# Fitting a two-helix binder to a hemerythrin-like protein

A surface that mixes oily and charged side chains poses a chemical problem: a binder must cover the nonpolar parts without stranding polar groups away from water. Here that surface belonged to a hemerythrin-like domain-containing protein from Myxococcota, possibly one domain of a longer chain. The site was mostly helical, with prolines, leucines and aromatic rings lying among arginines and acidic residues.

Target sequence: MEPTPQIPREDWAAHPNFPAQTLLLGSHENFRILARQVLDLASAHPERAERLFRRWMFAMGSHERYEESKLYPYLSRRWGVSMAPLEAGHEALAERKRAVLDAFERSHEQDRLDRALRDFGDTLRAHLDLEERTVIPLLLELSPDEFADYYALPIRTLLERMSASRSLS

The starting minibinder: KYTPKELSKELIEAYRMNFYAQVILALLEDDDDDEELKKKAKKMYKKSVKKIKKLTKLNAKLRKEQKKEEKKND

Here is the predicted structure of the unmutated complex.
């Protein structure tokens, strides 16, 4: 039985498979920045905060669907590991997204909006941290043939996973 | 220049440029005031897409070269 890969984060950037992971990591960093930006905008510019959040909620959904339909099943088959904790993180995020949208609709309840946005951000960061620690080492230890098979995606598909809106393409 | 670390740095910068362009356009979506800023953001978006495509193709090329070297060393 092949051991489950565990590569320390400080060793990732030297790995030859790492440049392909920058799409996942870049998307994750965008979502972290989004959560902070929406929170920072929410009191002074709630309409802009809501517009930004709704736009990126769409991109987050696309990202999550890719993970559950392709990434998680592939890694689970290849390495024999459960992705259930990561799928649970997506369910928790769905609950936090609904709470944020409800809070935006109640425009006179700023404390509720702040709490919803902070809870969303905390849930997001916990999920992304766990996912990166789980998934990146597994992707880095793919053999050259496995890597070529998995990462032969068209650039348009890769950018769609990053994009908040198709109207920009 | 294009070790995995160097290539990753260039890709991360290109993805960040792409992200900032999208944020600017989202914030200005219904704003009629600054078409010049919207135009600049659209150019930044397109430039970042081109750079990502170039670097992704380069990564695929470097991965093929690595695969050949590993076969020689088997």
């Amino acid at each position: 039985m092949e051991p489950t890969p565990q590569i320390p984060r400080e060793d990732w950037a030297a790995h030859p498979n790492f440049p392909a992971q920058t799409l996942l990591l870049g998307s994750h960093e965008n979502f972290r920045i989004l959560a902070r930006q929406v929170l920072d905008l929410a009191s002074a510019h709630p309409e802009r905060a809501e517009r930004l959040f709704r736009r990126w909620m769409f991109a987050m959904g696309s990202h999550e669907r890719y993970e559950e339909s392709k990434l998680y099943p592939y890694l689970s088959r290849r390495w024999g590991v459960s992705m259930a904790p990561l799928e649970a993180g997506h369910e928790a995020l769905a609950e936090r997204k609904r709470a944020v949208l409800d809070a935006f609709e109640r425009s006179h309840e700023q404390d509720r909006l702040d709490r919803a946005l902070r809870d969303f951000g905390d849930t997001l960061r916990a999920h992304l941290d766990l996912e990166e620690r789980t998934v990146i080492p597994l992707l880095l230890e793919l053999s050259p043939d496995e890597f070529a098979d998995y990462y032969a995606l068209p650039i348009r598909t890769l950018l769609e996973r990053m994009s908040a809106s198709r109207s920009l393409s | 220049k294009y070790t995995p670390k160097e290539l990753s740095k260039e890709l991360i910068e290109a993805y960040r440029m792409n992200f900032y362009a999208q944020v600017i356009l989202a914030l200005l979506e219904d704003d009629d005031d600054d078409e010049e800023l919207k135009k600049k953001a659209k150019k930044m978006y397109k430039k970042s897409v081109k750079k990502i495509k170039k670097l992704t193709k380069l990564n695929a090329k470097l991965r093929k070269e690595q695969k050949k070297e590993e076969k020689k060393n088997d």

All structures and binding calls below were predicted, and none was measured. Each mutant was built on, and compared with, the best design so far, called the template. Edits always refer to binder residues.

## 1. Mutant I52A

I52, in the binder's second helix, only grazed target L159. Probably, I52A left the binder holding the target about as tightly. Alanine grazed the same leucine, suggesting that the larger side chain had contributed little. The template stayed.

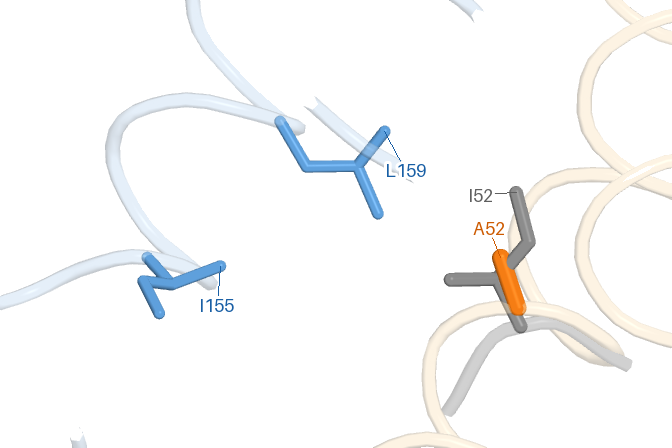
I52A near target I155 and L159, with the old side chain gray, the new one orange and target residues blue. Here and below, any dashes link polar atoms that lie close in one sampled model; only those that persist from model to model count as bonds in the text.

## 2. Mutant Q22L+I52W

Q22, in the first helix, rested against target W56 and L168, while I52 skimmed L159. The predicted call on Q22L+I52W was no difference, and neither edit was kept. Tryptophan settled onto L159, but leucine lost W56, and binder Y15 and R63 lost contacts with target T22 and F147. Gains and losses may have cancelled.

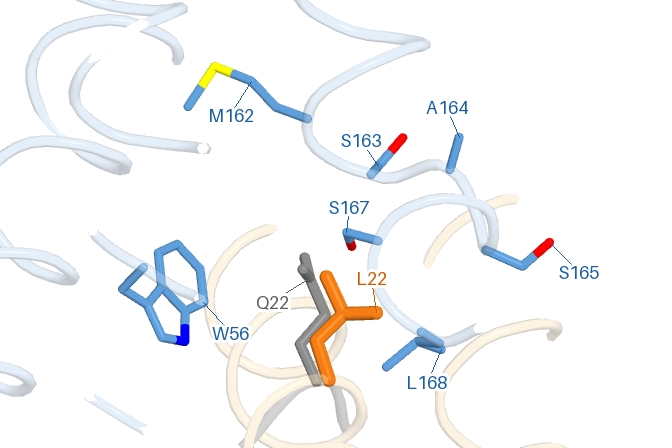
Q22L with target W56, M162 and L168.

## 3. Mutant K5A+I12L

Near the start of the first helix, K5 touched target A13 and shared a backbone hydrogen bond with it. I12 lay against target T22. K5A+I12L was a predicted gain for binding and became the template.

Alanine preserved both interactions with A13, while leucine reached target L25 as well as T22. Leucine branches farther from the backbone than isoleucine, which may have extended the nonpolar contact, and both new residues suit helices. Neither edit was tested alone, so the credit belonged to the pair.

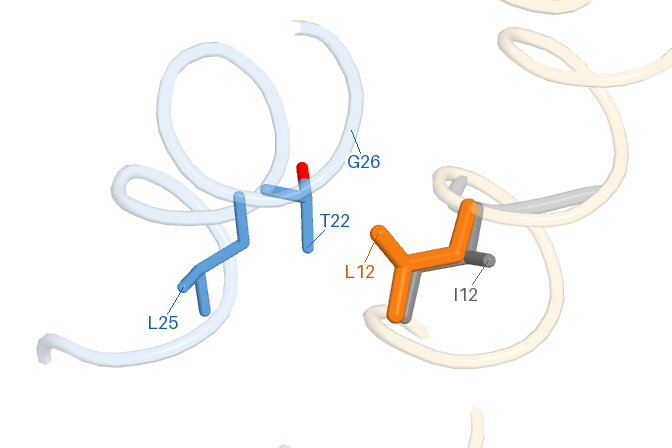
I12L with target T22, L25 and G26.

## 4. Mutant L11Y+L27T

L11 covered target P19 and T22, and L27 leaned on target R48 and L52. After L11Y+L27T, the predicted affinity was lower, so the template stood. Tyrosine kept its partners, but threonine scarcely reached its own. Binder L12 also lost target L25, and binder D30 lost a salt bridge to target R51. Reduced nonpolar cover at position 27 was one possible cause.

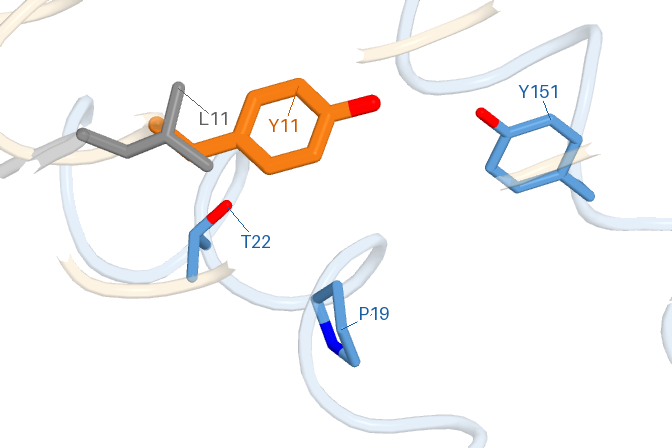
L11Y with target P19, T22 and Y151.

## 5. Mutant L7Y+V23I

L7 sat against target P19, and V23 against target L52. Probably, L7Y+V23I left the binder holding the target far less tightly, and it was dropped. No reliable bound arrangement emerged. Both edits added bulk, so crowding was plausible, but there were no trustworthy contacts to confirm it.

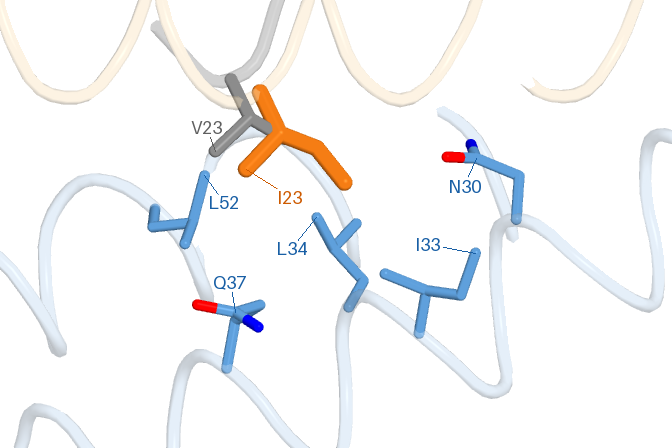
V23I with target I33, L34 and L52.

## 6. Mutant L12V+Y20L

L12 spanned target T22 and L25, whereas Y20 merely brushed target I33. The predicted call on L12V+Y20L was far worse, and the template remained. The binder could not be placed with confidence. Valine is shorter and less suited to helices than leucine, but losing the tyrosine could also have mattered.

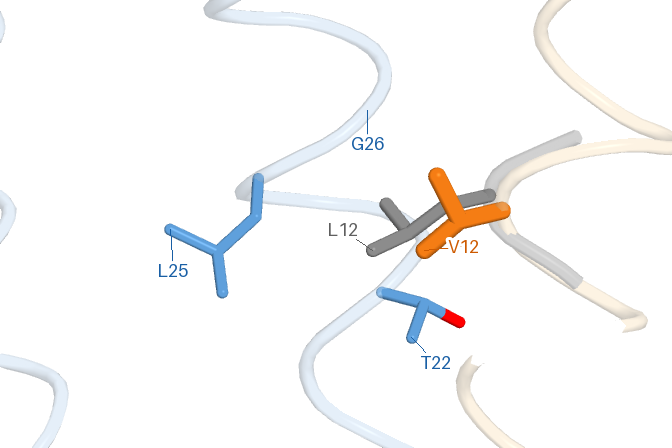
L12V, laid onto the template's pose, with target T22, L25 and G26.

## 7. Mutant L11H

L11 lay across the target's P19 ring and T22. L11H was a large predicted loss for binding and was discarded. Again the binding mode was uncertain. Histidine's polar ring was probably a poor cover for proline's hydrocarbon face, and the earlier tyrosine mutant likewise gave no support for a ring at this position.

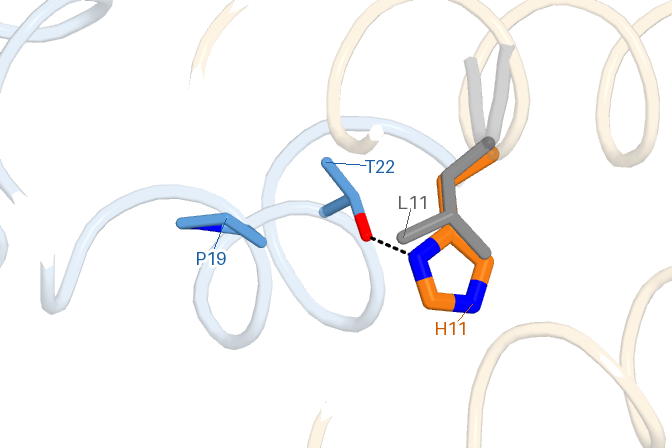
L11H with target P19 and T22.

## 8. Mutant N59H

N59 met target P19 from the second helix. After N59H, the computed affinity was lower, and asparagine stayed. Histidine kept P19, added target A20 and hydrogen-bonded to the backbone of target P16. Far away, however, binder V23 lost target L52 and binder E29 lost a salt bridge to target R51. The ring may have shifted the whole binder, costing more than it gained locally.

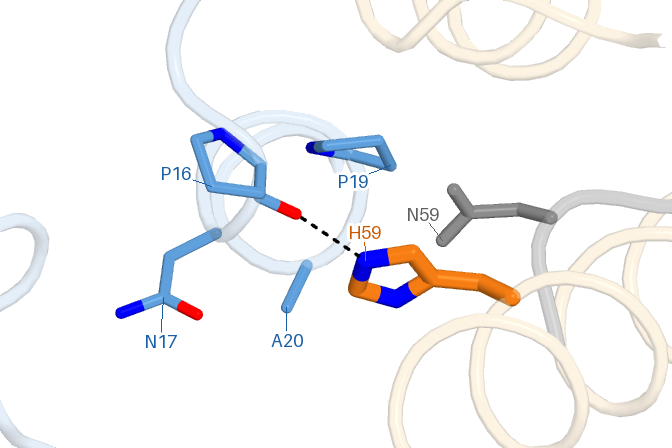
N59H with target P16, P19 and A20.

## 9. Mutant Y15A+K71Y

Y15 rested on target T22 and L23, and K71, near the binder's end, formed a salt bridge with target D145. Probably, Y15A+K71Y left the binder attached far less tightly, and it was set aside. Alanine only skirted target G26 and N30, and tyrosine hardly met D145. Binder L11 and K67 also lost target T22 and P144. Removing either the central ring or the charge pair could have been responsible.

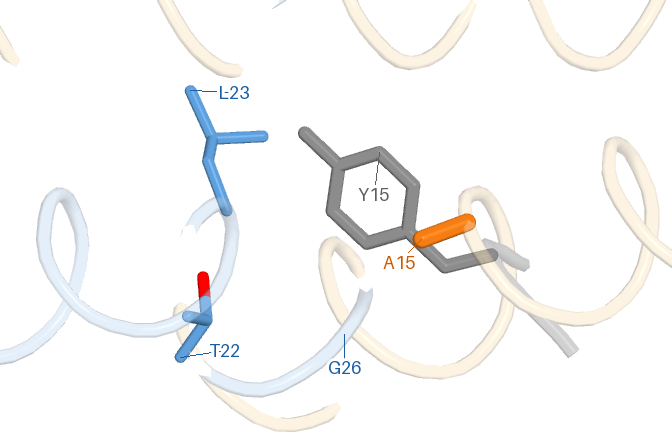
Y15A with target T22, L23 and G26.

## 10. Mutant P4V

P4 nestled against target A14, H15, P16 and P19. The predicted call on P4V was worse, so proline remained. Valine lost H15 and P16, and the backbone hydrogen bond to target A13 passed from binder A5 to S8. Binder F19 and V23 also lost target L34 and L52. Proline's compact ring may have helped seat the helix beside the target's loop.

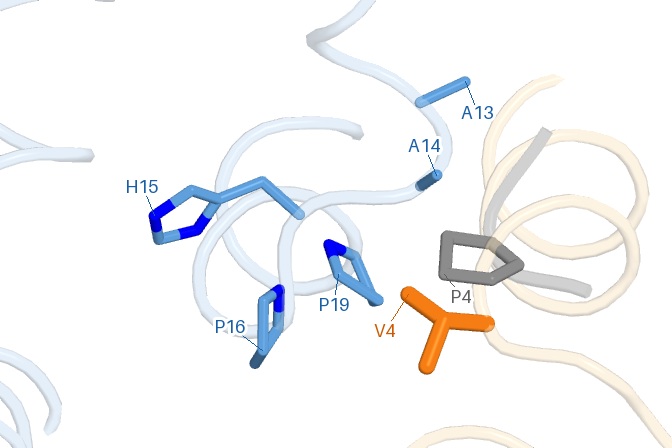
P4V with target A14, H15, P16 and P19.

## 11. Mutant F19M

F19, midway along the first helix, contacted target N30, I33 and L34. F19M was a large predicted loss for binding and was not kept. Methionine retained N30 and I33 but missed L34. Although nonpolar, its flexible chain probably could not replace a broad, rigid ring.

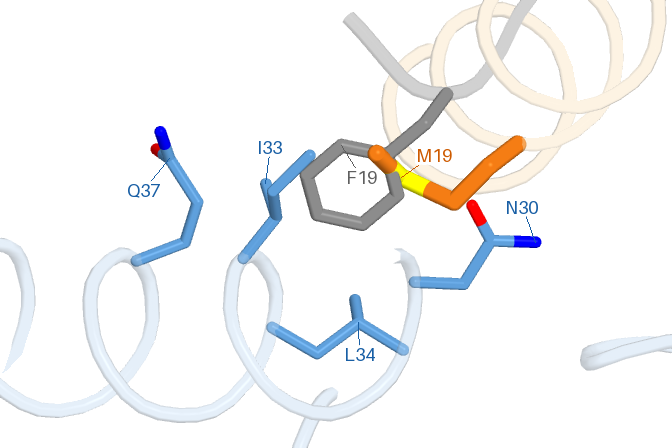
F19M with target N30, I33, L34 and Q37.

## 12. Mutant P4W+A5V

P4 touched target A14, H15, P16 and P19, and A5 lay against target A13, joined to it by a backbone hydrogen bond. After P4W+A5V, the predicted affinity was about the same, leaving the template unchanged.

Tryptophan kept all of proline's partners except H15, while valine preserved the hydrogen bond and added A14. Binder S8 gained A13, perhaps offsetting losses farther along, where binder F19 traded target I33 and L34 for G26. Proline was thus replaceable, at least in this pairing.

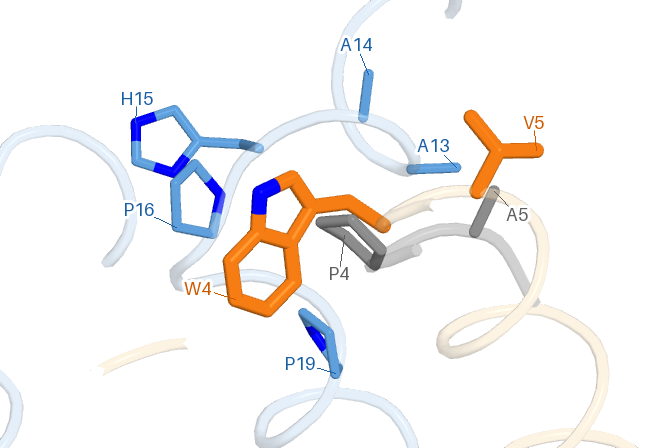
P4W+A5V with target A13, A14, H15, P16 and P19.

## 13. Mutant A5F

A5 touched only target A13, to which its backbone was hydrogen-bonded. Probably, A5F left the binder holding on far less tightly, so alanine stayed. Phenylalanine kept both interactions, and local contacts did not explain the drop. At the helix's other end, binder A26 and E29 lost their hydrogen bond and salt bridge to target R51, possibly because the binder had tilted.

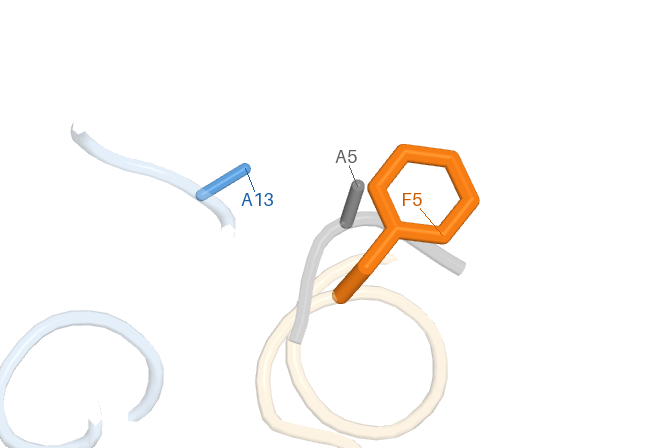
A5F with target A13.

## 14. Mutant F19V

The F19 ring lay over target N30, I33 and L34. The predicted call on F19V was far worse, and it was dropped. Like methionine, valine missed L34. New contacts from binder Y15 to target G26 and binder Y20 to target I33 did not compensate. Valine was probably too small to cover this patch.

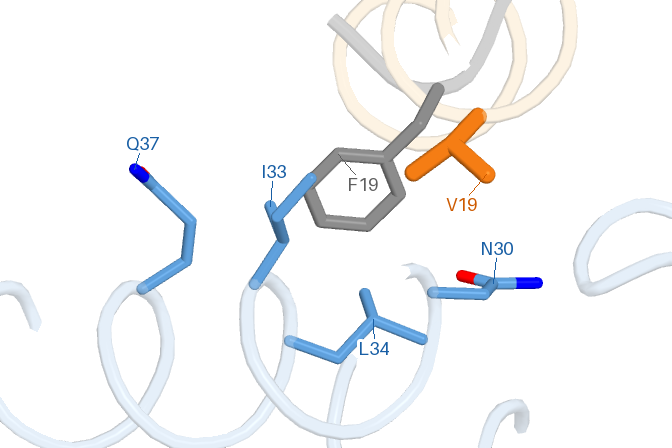
F19V with target N30, I33, L34 and Q37.

## 15. Mutant R63V

R63, in the second helix, touched target P16 and F147 and hydrogen-bonded to target N17. R63V was a predicted gain for binding and became the template.

Valine gave up P16 and N17 but fitted against target F147, A148 and Y151. Binder E70 took over target P144 from K67 and gained a hydrogen bond to the backbone of target D145. A compact hydrocarbon probably suited this aromatic patch better than a long, charged chain, even at the price of arginine's hydrogen bond.

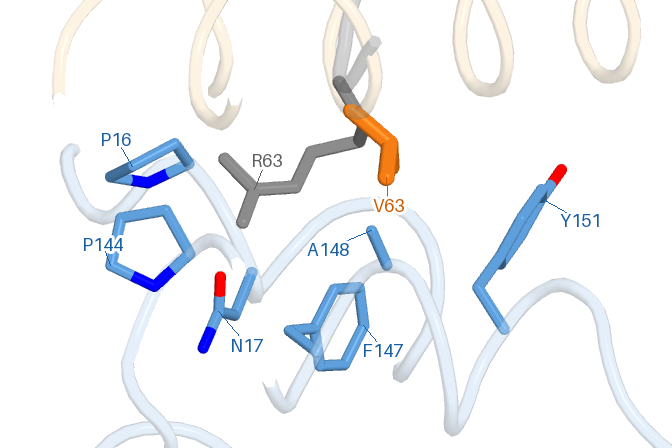
R63V with target N17, F147, A148 and Y151.

## 16. Mutant L7F+F19W

L7 rested on target P19, and F19 now touched target W56 as well as N30, I33 and L34. After L7F+F19W, the predicted affinity was far lower, and the template stood. No dependable complex was obtained. Either larger ring might have crowded the interface; notably, the earlier mutant with a ring at position 7 had also lacked a reliable placement.

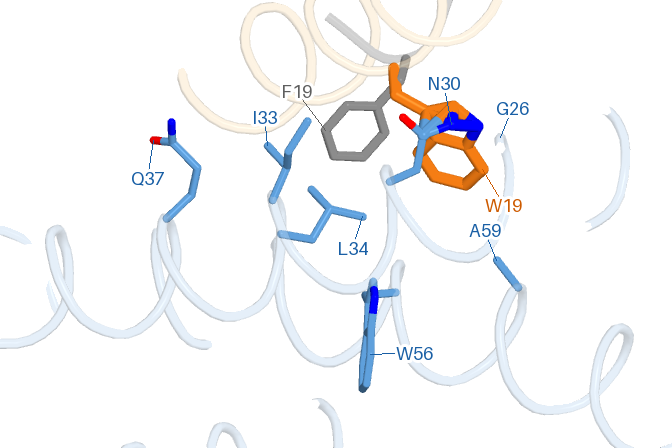
F19W with target N30, I33, L34 and W56.

## 17. Mutant F19L+V63A

F19 contacted target N30, I33, L34 and W56, while V63 contacted target F147, A148 and Y151. Probably, F19L+V63A left the binder gripping far less tightly, and it was discarded. Leucine kept L34 but lost W56, alanine made no lasting contact, and binder E70 lost its hydrogen bond. Shrinking both side chains likely left gaps that new contacts with target L159 and Y151 could not offset.

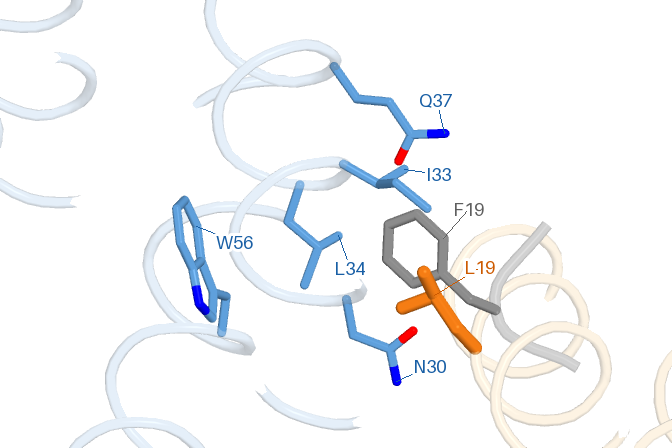
F19L with target N30, I33, L34 and W56.

## 18. Mutant E29K+K67A

E29, in the binder's connecting loop, only brushed target R51, and K67 lay against target D145 and A148. The predicted call on E29K+K67A was no difference, so neither edit was kept. The new lysine made no steady contact, while alanine met target P144 and D145. Binder D30 lost its salt bridge and E70 its hydrogen bond, but binder K71 paired with D145. These peripheral polar contacts seemed exchangeable.

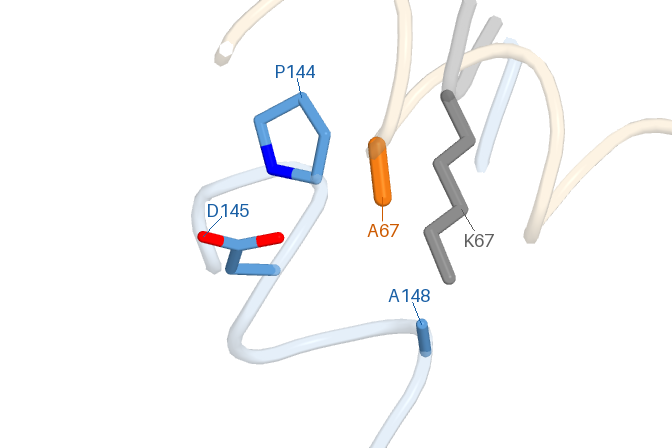
K67A with target P144, D145 and A148.

## What this target wants

The best design carried K5A+I12L+R63V. It was predicted to bind far better than the start, with a confidently modelled interface.

Final sequence: KYTPAELSKELLEAYRMNFYAQVILALLEDDDDDEELKKKAKKMYKKSVKKIKKLTKLNAKLVKEQKKEEKKND

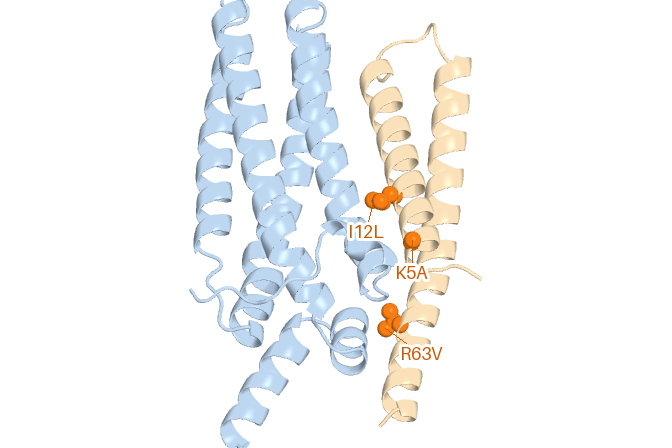
The final complex, with the target pale blue, the binder pale orange and side chains that differ from the start as orange spheres.

The predictions favored a largely nonpolar stripe along the binder's first helix. Single edits gave the clearest support for phenylalanine at 19, over target I33 and L34, and leucine at 11, over target P19 and T22. Proline at 4 and alanine at 5 suited the target's A13–P19 stretch. Paired edits suggested, less firmly, leucine at 7, 12 and 27 and tyrosine at 15. On the second helix, the predictions favored compact, nonpolar valine at 63, against target F147, A148 and Y151, while position 52 and the charges at 29 and 67 appeared tolerant.

The predictions argued against smaller or more flexible side chains at 19, histidine at 11 or 59, phenylalanine at 5, valine alone at 4 and, tentatively, rings at 7. Overall, they favored side chains sized to the target's nonpolar patches over added bulk or an extra hydrogen bond.